# Designing an antibody against a TusA family sulfurtransferase

The target is a bacterial sulfurtransferase TusA family protein: MSSPGETTLDTRGLLCPQPIIDLASALGQLAVGEEILILSDDMAFELDLRAWCAGTGHELLDLTSEGPVYRARVRKQARG

The starting antibody Fv, numbered sequentially along each chain: VH: EVQLVESGGGVVQPGGSLRLSCVASGFTVSKSIMNWVRQAPGKGLEWVAFVWFEVDEEYYAESVRGRFTISRDDSKNTVFLQMDSLRPEDTAIYYCAKNLILRGGRDASIYIAHWGQGTLVTVSS VL: QSALTQPASVSGSPGQSITISCTGTSSDVGRLRFVSWYRQHPGEAPKAIIFDASKRPSGISNRFSGSKFGNTASLTISGLQAEDEADYYCAADVILIAWLFGGGTKVTVL

Folding the sequences together gives this model.
């Protein structure tokens, strides 16, 4: 559930690596410190997202699952 | 037709600096994922650096982090690799290479589709 | 030491099939779906011959095939020819932040 003004990216139905590709593209449009809520139902998503955030330095604020759906909040950081 | 042409290789002493250039044609570097990959004489391929210009992401192999820096000149469709504090183990042919991302309906494929001819860097003893 | 392990060399006679393995660690299992293979003739730049573990770029002979099972990707060259004598590298995308290359395999055609 997104807050007013929060960017939400729905990647349900997409398979690895497409959710991460789409997240990277969406974060490219945000300013540092802005947040995005991403949805995915890909089985590899949690592992891929944690690895990607660790490698890029973008902050994984929250990651939960409700049934087959992952909901994650990521904050853009100033590392390029 | 995609082409990548590296230049700027040469002989340099340990501790020196060198700047490599990669001139691209057939695509726009600012919308692409570009790599530098090197190959020491008689050795295998080693990934050096990755840049995804459109989203301002750049990553370096641990062996070069803090010493090498990627940049670009959009007006010349050119990628650069600035190499500082060079060491003998940096001696290699340096390739500029472009990822291709093939999007399917629900998935995507990623590989290094295009490679330049390489430019030789020798860090002399 | 490479994170992706390949045999140092493989040889075969003309007309035979040979297979080159590429084995990752358990942490690489998900990424091996995105394995690609590169052929490098002496003095030349690498050329992509397989992507996404088993797909061929346009212009690559169907004598080259790829597969993946568990933690190992394989490149098979059927109908071995003299021109197949080259170095072959597997590589994996590290979730859009790096590439890992295997150590390379020298193929000799006897």
């Amino acid at each position: 559930m997104s807050s007013p003004g929060e960017t939400t990216l729905d990647t349900r139905g997409l398979l690895c690596p497409q959710p991460i590709i789409d997240l990277a593209s969406a974060l490219g449009q945000l300013a540092v410190g802005e947040e995005i809520l991403i949805l995915s139902d890909d089985m590899a998503f949690e592992l891929d997202l944690r690895a990607w955030c660790a490698g890029t330095g973008h902050e994984l604020l929250d990651l939960t699952s409700e049934g087959p759906v992952y909901r994650a909040r990521v904050r853009k950081q100033a590392r390029g | 037709e995609v082409q990548l042409v590296e230049s700027g290789g040469g002989v340099v002493q340990p501790g020196g600096s060198l700047r490599l250039s990669c001139v691209a044609s057939g695509f726009t570097v600012s919308k692409s994922i570009m790599n530098w990959v090197r190959q020491a004489p008689g050795k295998g391929l080693e990934w050096v650096a990755f840049v995804w210009f459109e989203v301002d992401e750049e990553y370096y192999a641990e062996s070069v982090r803090g010493r090498f820096t990627i940049s670009r000149d959009d007006s010349k469709n050119t990628v650069f690799l600035q190499m500082d504090s060079l060491r003998p183990e940096d001696t290699a042919i340096y390739y500029c290479a472009k990822n291709l991302i093939l999007r399917g309906g629900r998935d995507a494929s990623i590989y290094i589709a295009h490679w330049g001819q390489g430019t030789l860097v020798t860090v002399s003893s | 030491q490479s994170a992706l392990t390949q045999p140092a060399s493989v040889s075969g006679s003309p007309g035979q099939s040979i297979t080159i393995s590429c084995t990752g660690t358990s942490s690489d299992v998900g990424r091996l779906r995105f394995v690609s293979w590169y052929r490098q003739h002496p003095g030349e730049a690498p050329k992509a011959i397989i992507f996404d573990a088993s797909k061929r770029p346009s212009g690559i002979s169907n004598r080259f095939s790829g597969s993946k099972f568990g933690n190992t990707a394989s490149l098979t060259i059927s109908g071995l020819q003299a021109e197949d004598e080259a170095d072959y590298y597997c590589a994996a995308d590290v979730i859009l932040i790096a590439w890992l290359f295997g150590g390379g395999t020298k193929v000799t055609v006897l």

All structures and binding outcomes here are computed predictions, not measurements.

## 1. VH Y59→I

In simulations, VH Y59→I is predicted to bind more favorably than the starting design and becomes the current lead. In CDR-H2, tyrosine rests against target T56, whereas isoleucine only grazes target G55 and T56. However, VH E57 now packs against target T56, and VL I95 against target P17. The smaller side chain may let these other residues settle in.

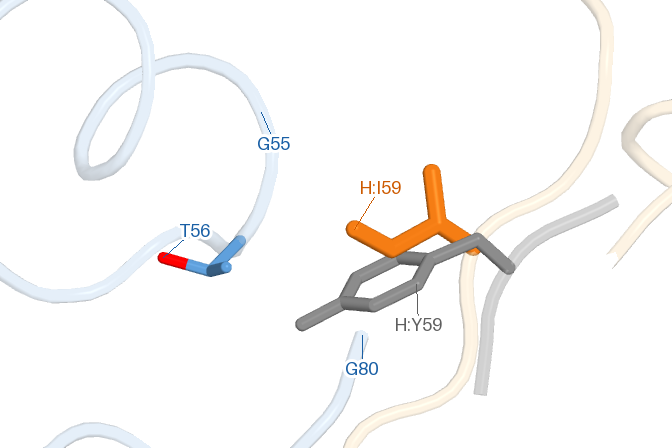
VH Y59→I by target G55 and T56, with the old side chain gray, the new one orange and the target blue. Only one of the repeated predictions is pictured each time, with dashes for its possible hydrogen bonds; the discussion ignores those that don't recur across predictions.

## 2. VH E58→D

For VH E58→D, the predicted verdict is neutral, so the lead stays. Both acids lie against target R79 and form a salt bridge with it. The flexible arginine probably accommodates either length at this CDR-H2 position.

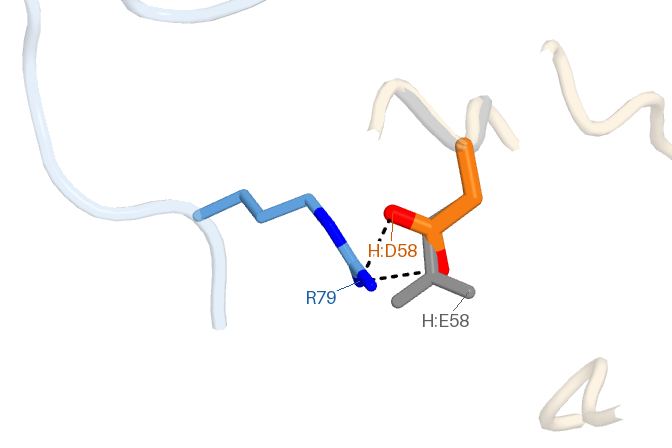
VH E58→D with target R79.

## 3. VL I95→L

Carrying VL I95→L, the modelled complex appears less stable than the current lead. From CDR-L3, isoleucine touches target P17, I20 and D48; leucine keeps only D48. VH W52 also loses target I21. These side chains are isomers, so branching probably matters more than size here.

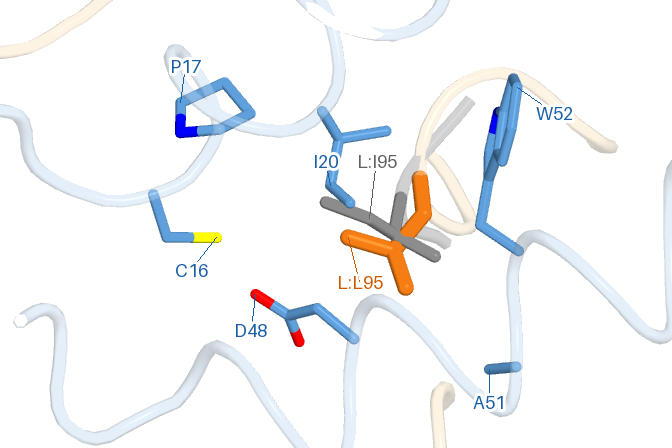
VL I95→L among target P17, I20 and D48.

## 4. VH I59→V

The VH I59→V mutant is predicted to bind less avidly than the current lead. Valine brushes target G55 but no longer reaches T56, and a new hydrogen bond from VH R103 to target Q18 does not compensate. Isoleucine's intermediate size seems to fit better than valine or tyrosine.

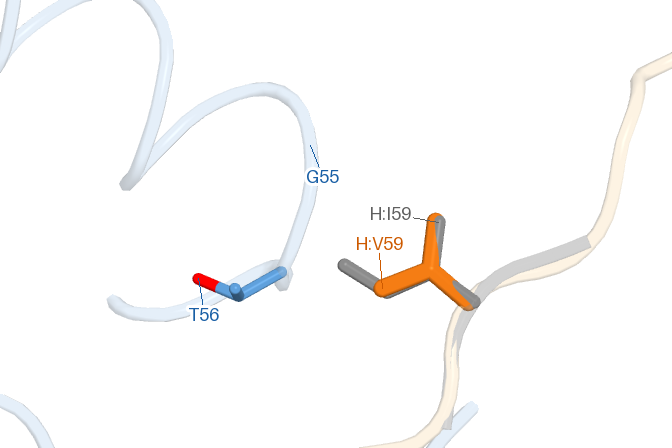
VH I59→V near target G55 and T56.

## 5. VL F34→L and VL I97→P

For VL F34→L with VL I97→P, the model expects binding to fall. In CDR-L1, leucine preserves phenylalanine's contacts with target C16 and P17. In CDR-L3, proline gives up isoleucine's contacts with target W52 and G55, and its two neighbors also lose contacts. Proline may distort the loop, though the pair cannot separate the causes.

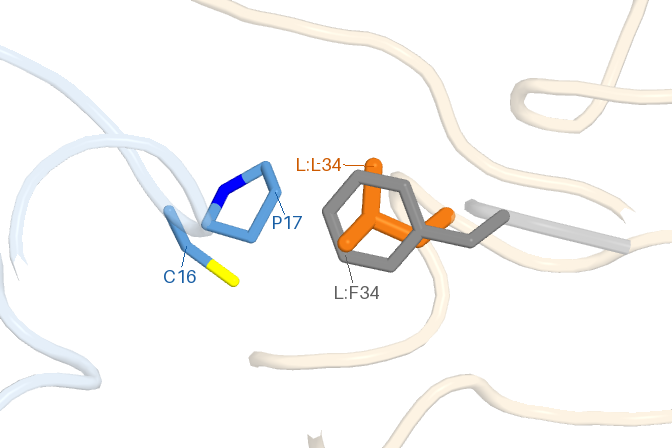
VL F34→L beside target C16 and P17.

## 6. VH D56→Y

In simulations, VH D56→Y is predicted to bind about as favorably as the current lead and is not kept. The CDR-H2 aspartate forms a salt bridge with target R79, while tyrosine only skims target G28 and R79. That bridge seems dispensable, perhaps because VH E58 also pairs with this arginine.

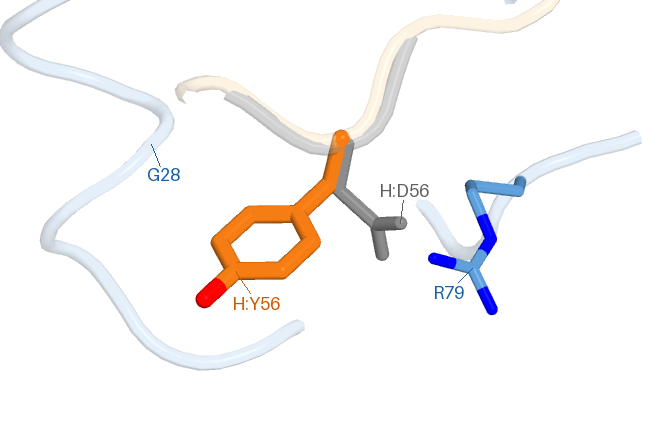
VH D56→Y near target G28 and R79.

## 7. VL F34→I and VL I97→M

For VL F34→I with VL I97→M, the predicted verdict is a loss. The new isoleucine holds target P17 but not C16. Methionine leaves target W52 and G55 and merely grazes I21, while VL I95 loses target P17, I20 and D48. Disrupted CDR-L3 packing is a plausible cause, though either mutation could be responsible.

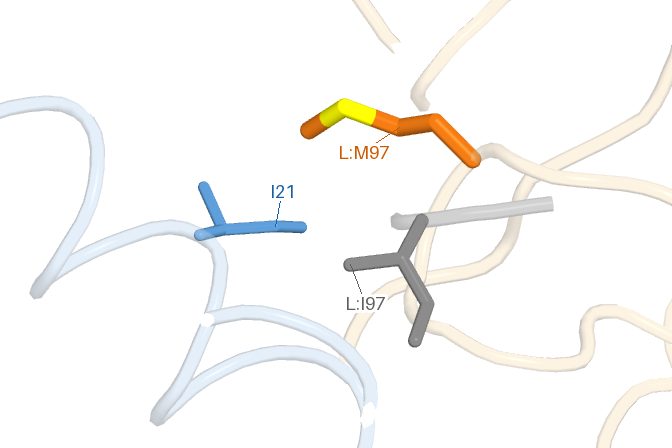
VL I97→M near target I21, with the old binder laid onto the new pose.

## 8. VH R106→Y and VH I110→F

Carrying VH R106→Y and VH I110→F, the modelled complex appears far less stable than the current lead. Both lie in CDR-H3. Position 106 keeps its hydrogen bond to target L15, which joins two backbones and needs no particular side chain. Phenylalanine loses isoleucine's contact with target P17. Either ring may be too bulky here.

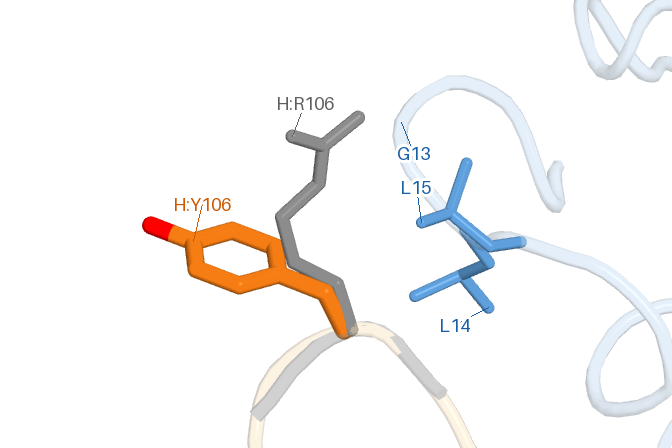
VH R106→Y alongside target G13, L14 and L15.

## 9. VL F34→W

The VL F34→W mutant is predicted to bind about as well as the current lead, which stays. Both rings lie against target C16 and P17, although VL R33 loses a hydrogen bond to the target C16 backbone. The larger ring brings no evident benefit.

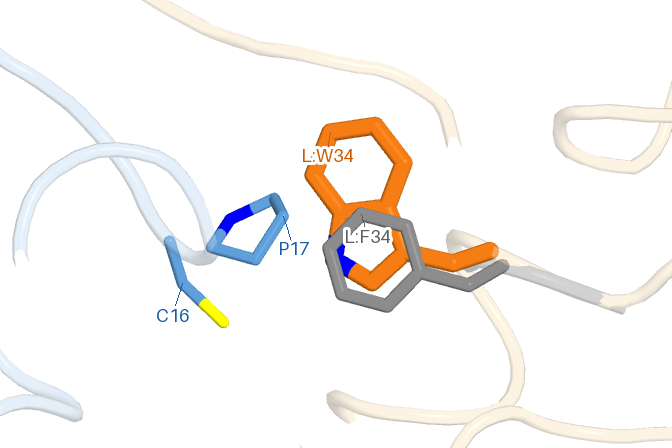
VL F34→W beside target C16 and P17.

## 10. VH R103→L and VL I95→V

For VH R103→L with VL I95→V, the model expects binding to fall. In CDR-H3, leucine cannot replace arginine's salt bridge with target D22 and only brushes target Q18. Valine retains target I20 and D48 but loses P17, as leucine did at VL 95. Either lost interaction could matter.

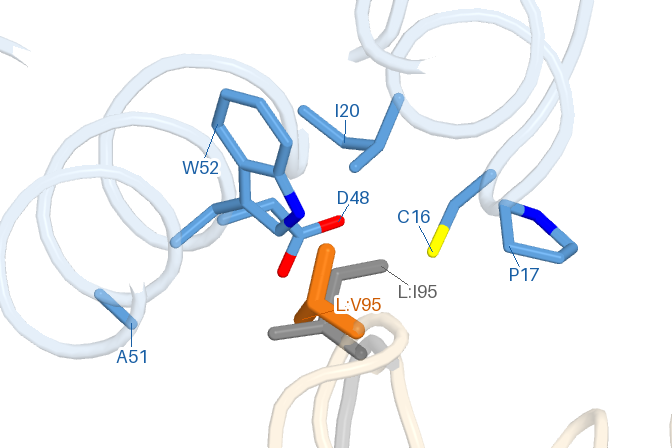
VL I95→V among target P17, I20 and D48.

## 11. VH E57→R and VH R103→Q

In simulations, VH E57→R with VH R103→Q is predicted to bind far less favorably than the current lead. The new arginine keeps glutamate's contacts with target T56 and H58, adds hydrogen bonds to the target T56 and Q77 backbone, and lies against target R79, where like charges may repel. Glutamine trades the target D22 salt bridge for a hydrogen bond to Q18. Elsewhere, packing on target I21 and P17 diminishes.

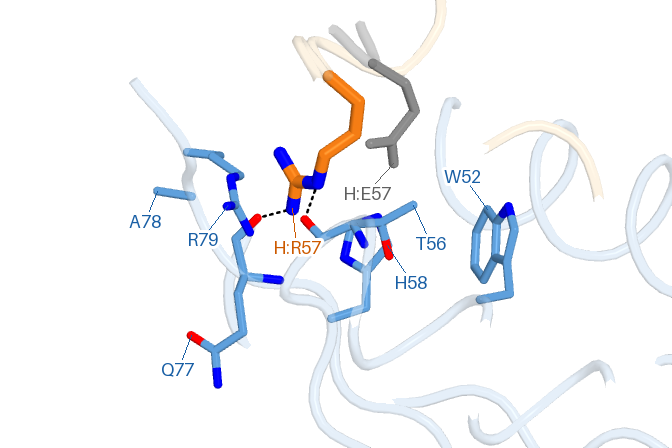
VH E57→R among target T56, H58, Q77 and R79.

## 12. VH R103→Q and VH D107→S

For VH R103→Q with VH D107→S, the predicted verdict is a gain, and this mutant becomes the current lead. Glutamine again exchanges target D22 for Q18. In CDR-H3, aspartate only skims target L15, C16 and Q18, whereas the smaller serine hydrogen-bonds to the C16 backbone. VL R33 releases that backbone and forms a salt bridge with target D48.

Neither mutation can take sole credit, but glutamine's presence here points to VH E57→R as the likelier problem in mutant 11.

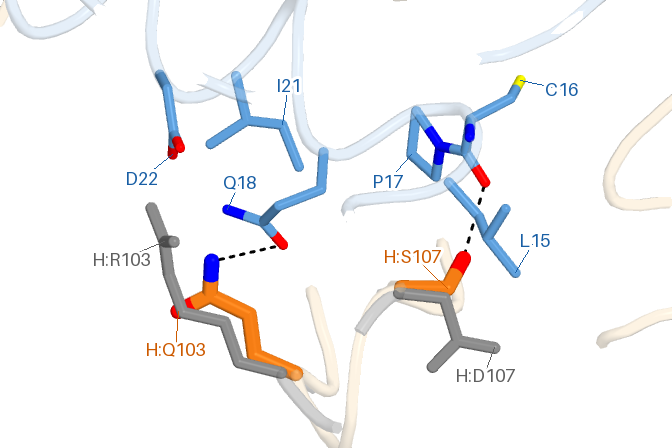
VH D107→S and VH R103→Q near target C16, Q18 and D22.

## 13. VL I95→F and VL I97→F

Carrying VL I95→F and VL I97→F, the modelled complex appears far less stable than the current lead. Position 95 abandons target P17, I20, D48 and W52 for A51 alone. Position 97 keeps target W52 but exchanges A51 and G55 for I21, which VL L96 loses. Two rings probably crowd this helical surface.

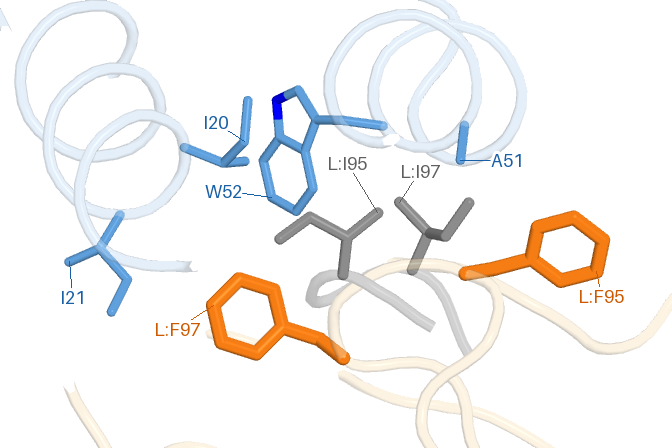
VL I95→F and VL I97→F near target I20, I21, A51 and W52, with the old binder laid onto the new pose.

## 14. VL R33→E

The VL R33→E mutant is predicted to bind about as well as the current lead and is not kept. The CDR-L1 arginine touches target C16 and pairs with target D48; glutamate makes no lasting contact. Even reversing the charge is tolerated, suggesting that this salt bridge contributes little.

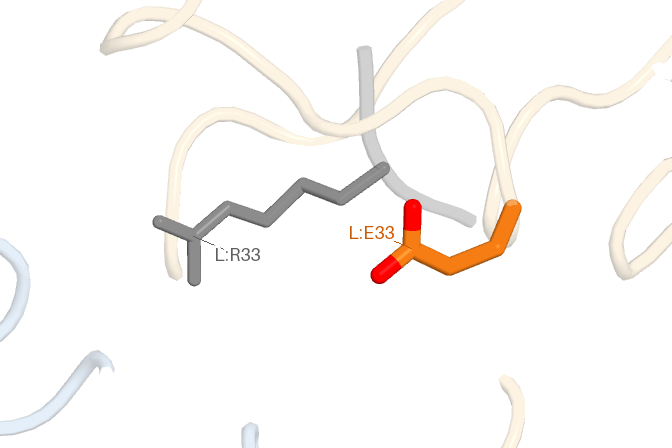
VL R33→E, with the old binder laid onto the new pose and no target residue close enough to draw.

## 15. VH W52→L and VH A108→Y

For VH W52→L with VH A108→Y, the model expects binding to fall sharply. In the lead, the CDR-H2 tryptophan covers target I21 and A24, and the CDR-H3 alanine sits against target P17. The mutant cannot be placed reliably, so its contacts are unknown. Leucine may leave a gap, tyrosine may clash, or both.

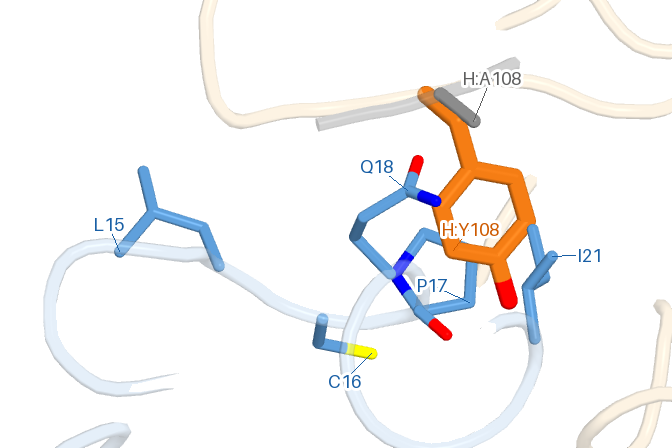
VH A108→Y near target P17, with the mutant laid onto the earlier design's pose.

## 16. VH N99→Q and VL F34→D

In simulations, VH N99→Q with VL F34→D is predicted to bind more favorably than the current lead and replaces it. In CDR-H3, neither asparagine nor glutamine contacts the target steadily, and aspartate gives up phenylalanine's packing on target C16 and P17. VH I101 gains target I21, while VH R106 loses a hydrogen bond to the target G13 backbone. These contacts do not clearly explain the gain.

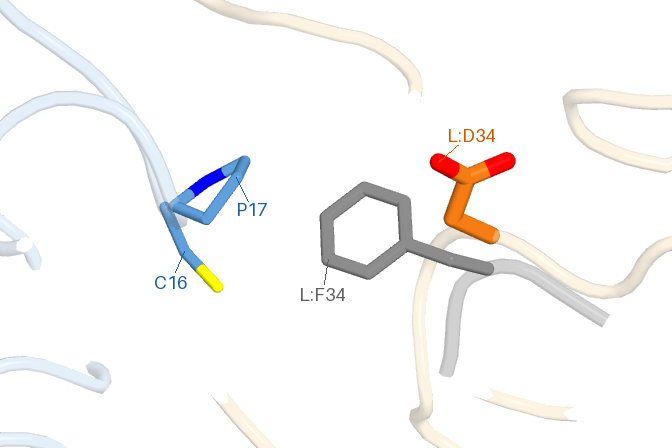
VL F34→D near target C16 and P17.

## What the target wants

Mutant 16 is the best overall, with a confidently modelled interface and far better predicted binding than the start. It carries VH Y59→I, N99→Q, R103→Q and D107→S, plus VL F34→D.

Its sequence is: VH: EVQLVESGGGVVQPGGSLRLSCVASGFTVSKSIMNWVRQAPGKGLEWVAFVWFEVDEEIYAESVRGRFTISRDDSKNTVFLQMDSLRPEDTAIYYCAKQLILQGGRSASIYIAHWGQGTLVTVSS VL: QSALTQPASVSGSPGQSITISCTGTSSDVGRLRDVSWYRQHPGEAPKAIIFDASKRPSGISNRFSGSKFGNTASLTISGLQAEDEADYYCAADVILIAWLFGGGTKVTVL

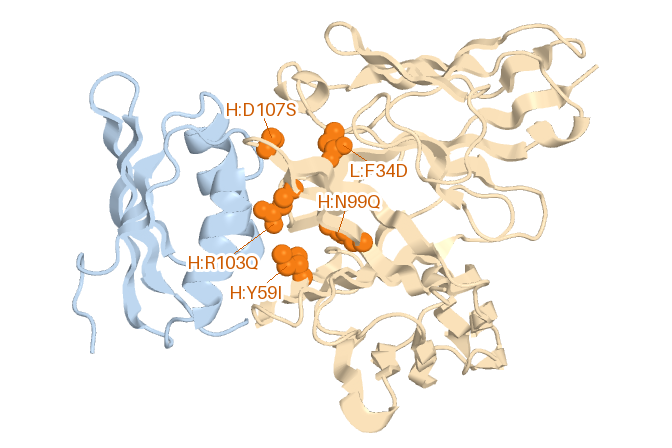
The final complex, with the target pale blue, the binder pale orange and side chains that differ from the start as orange spheres.

The predictions favor well-fitted nonpolar side chains over target P17 and the helical surface of I20, I21, A24, A51, W52 and G55. VH W52, I101, A108 and I110 and VL I95, L96 and I97 supply this packing. Isoleucine is the best residue tried at VL 95, and also at VH 59 near target T56.

Around this patch, the favored design uses neutral hydrogen-bonding residues: VH Q103 for target Q18 and VH S107 for the target C16 backbone. It keeps glutamate at VH 57 by target H58, and either acid serves at VH 58 by target R79. The salt bridges of VH D56 and VL R33 appear optional, as does a ring at VL 34.

Although the evidence comes from paired mutations, the predictions argue against new aromatic rings at VL 95 and 97 or VH 106, 108 and 110, against replacing VL I97 or shrinking VH W52, and against arginine at VH 57.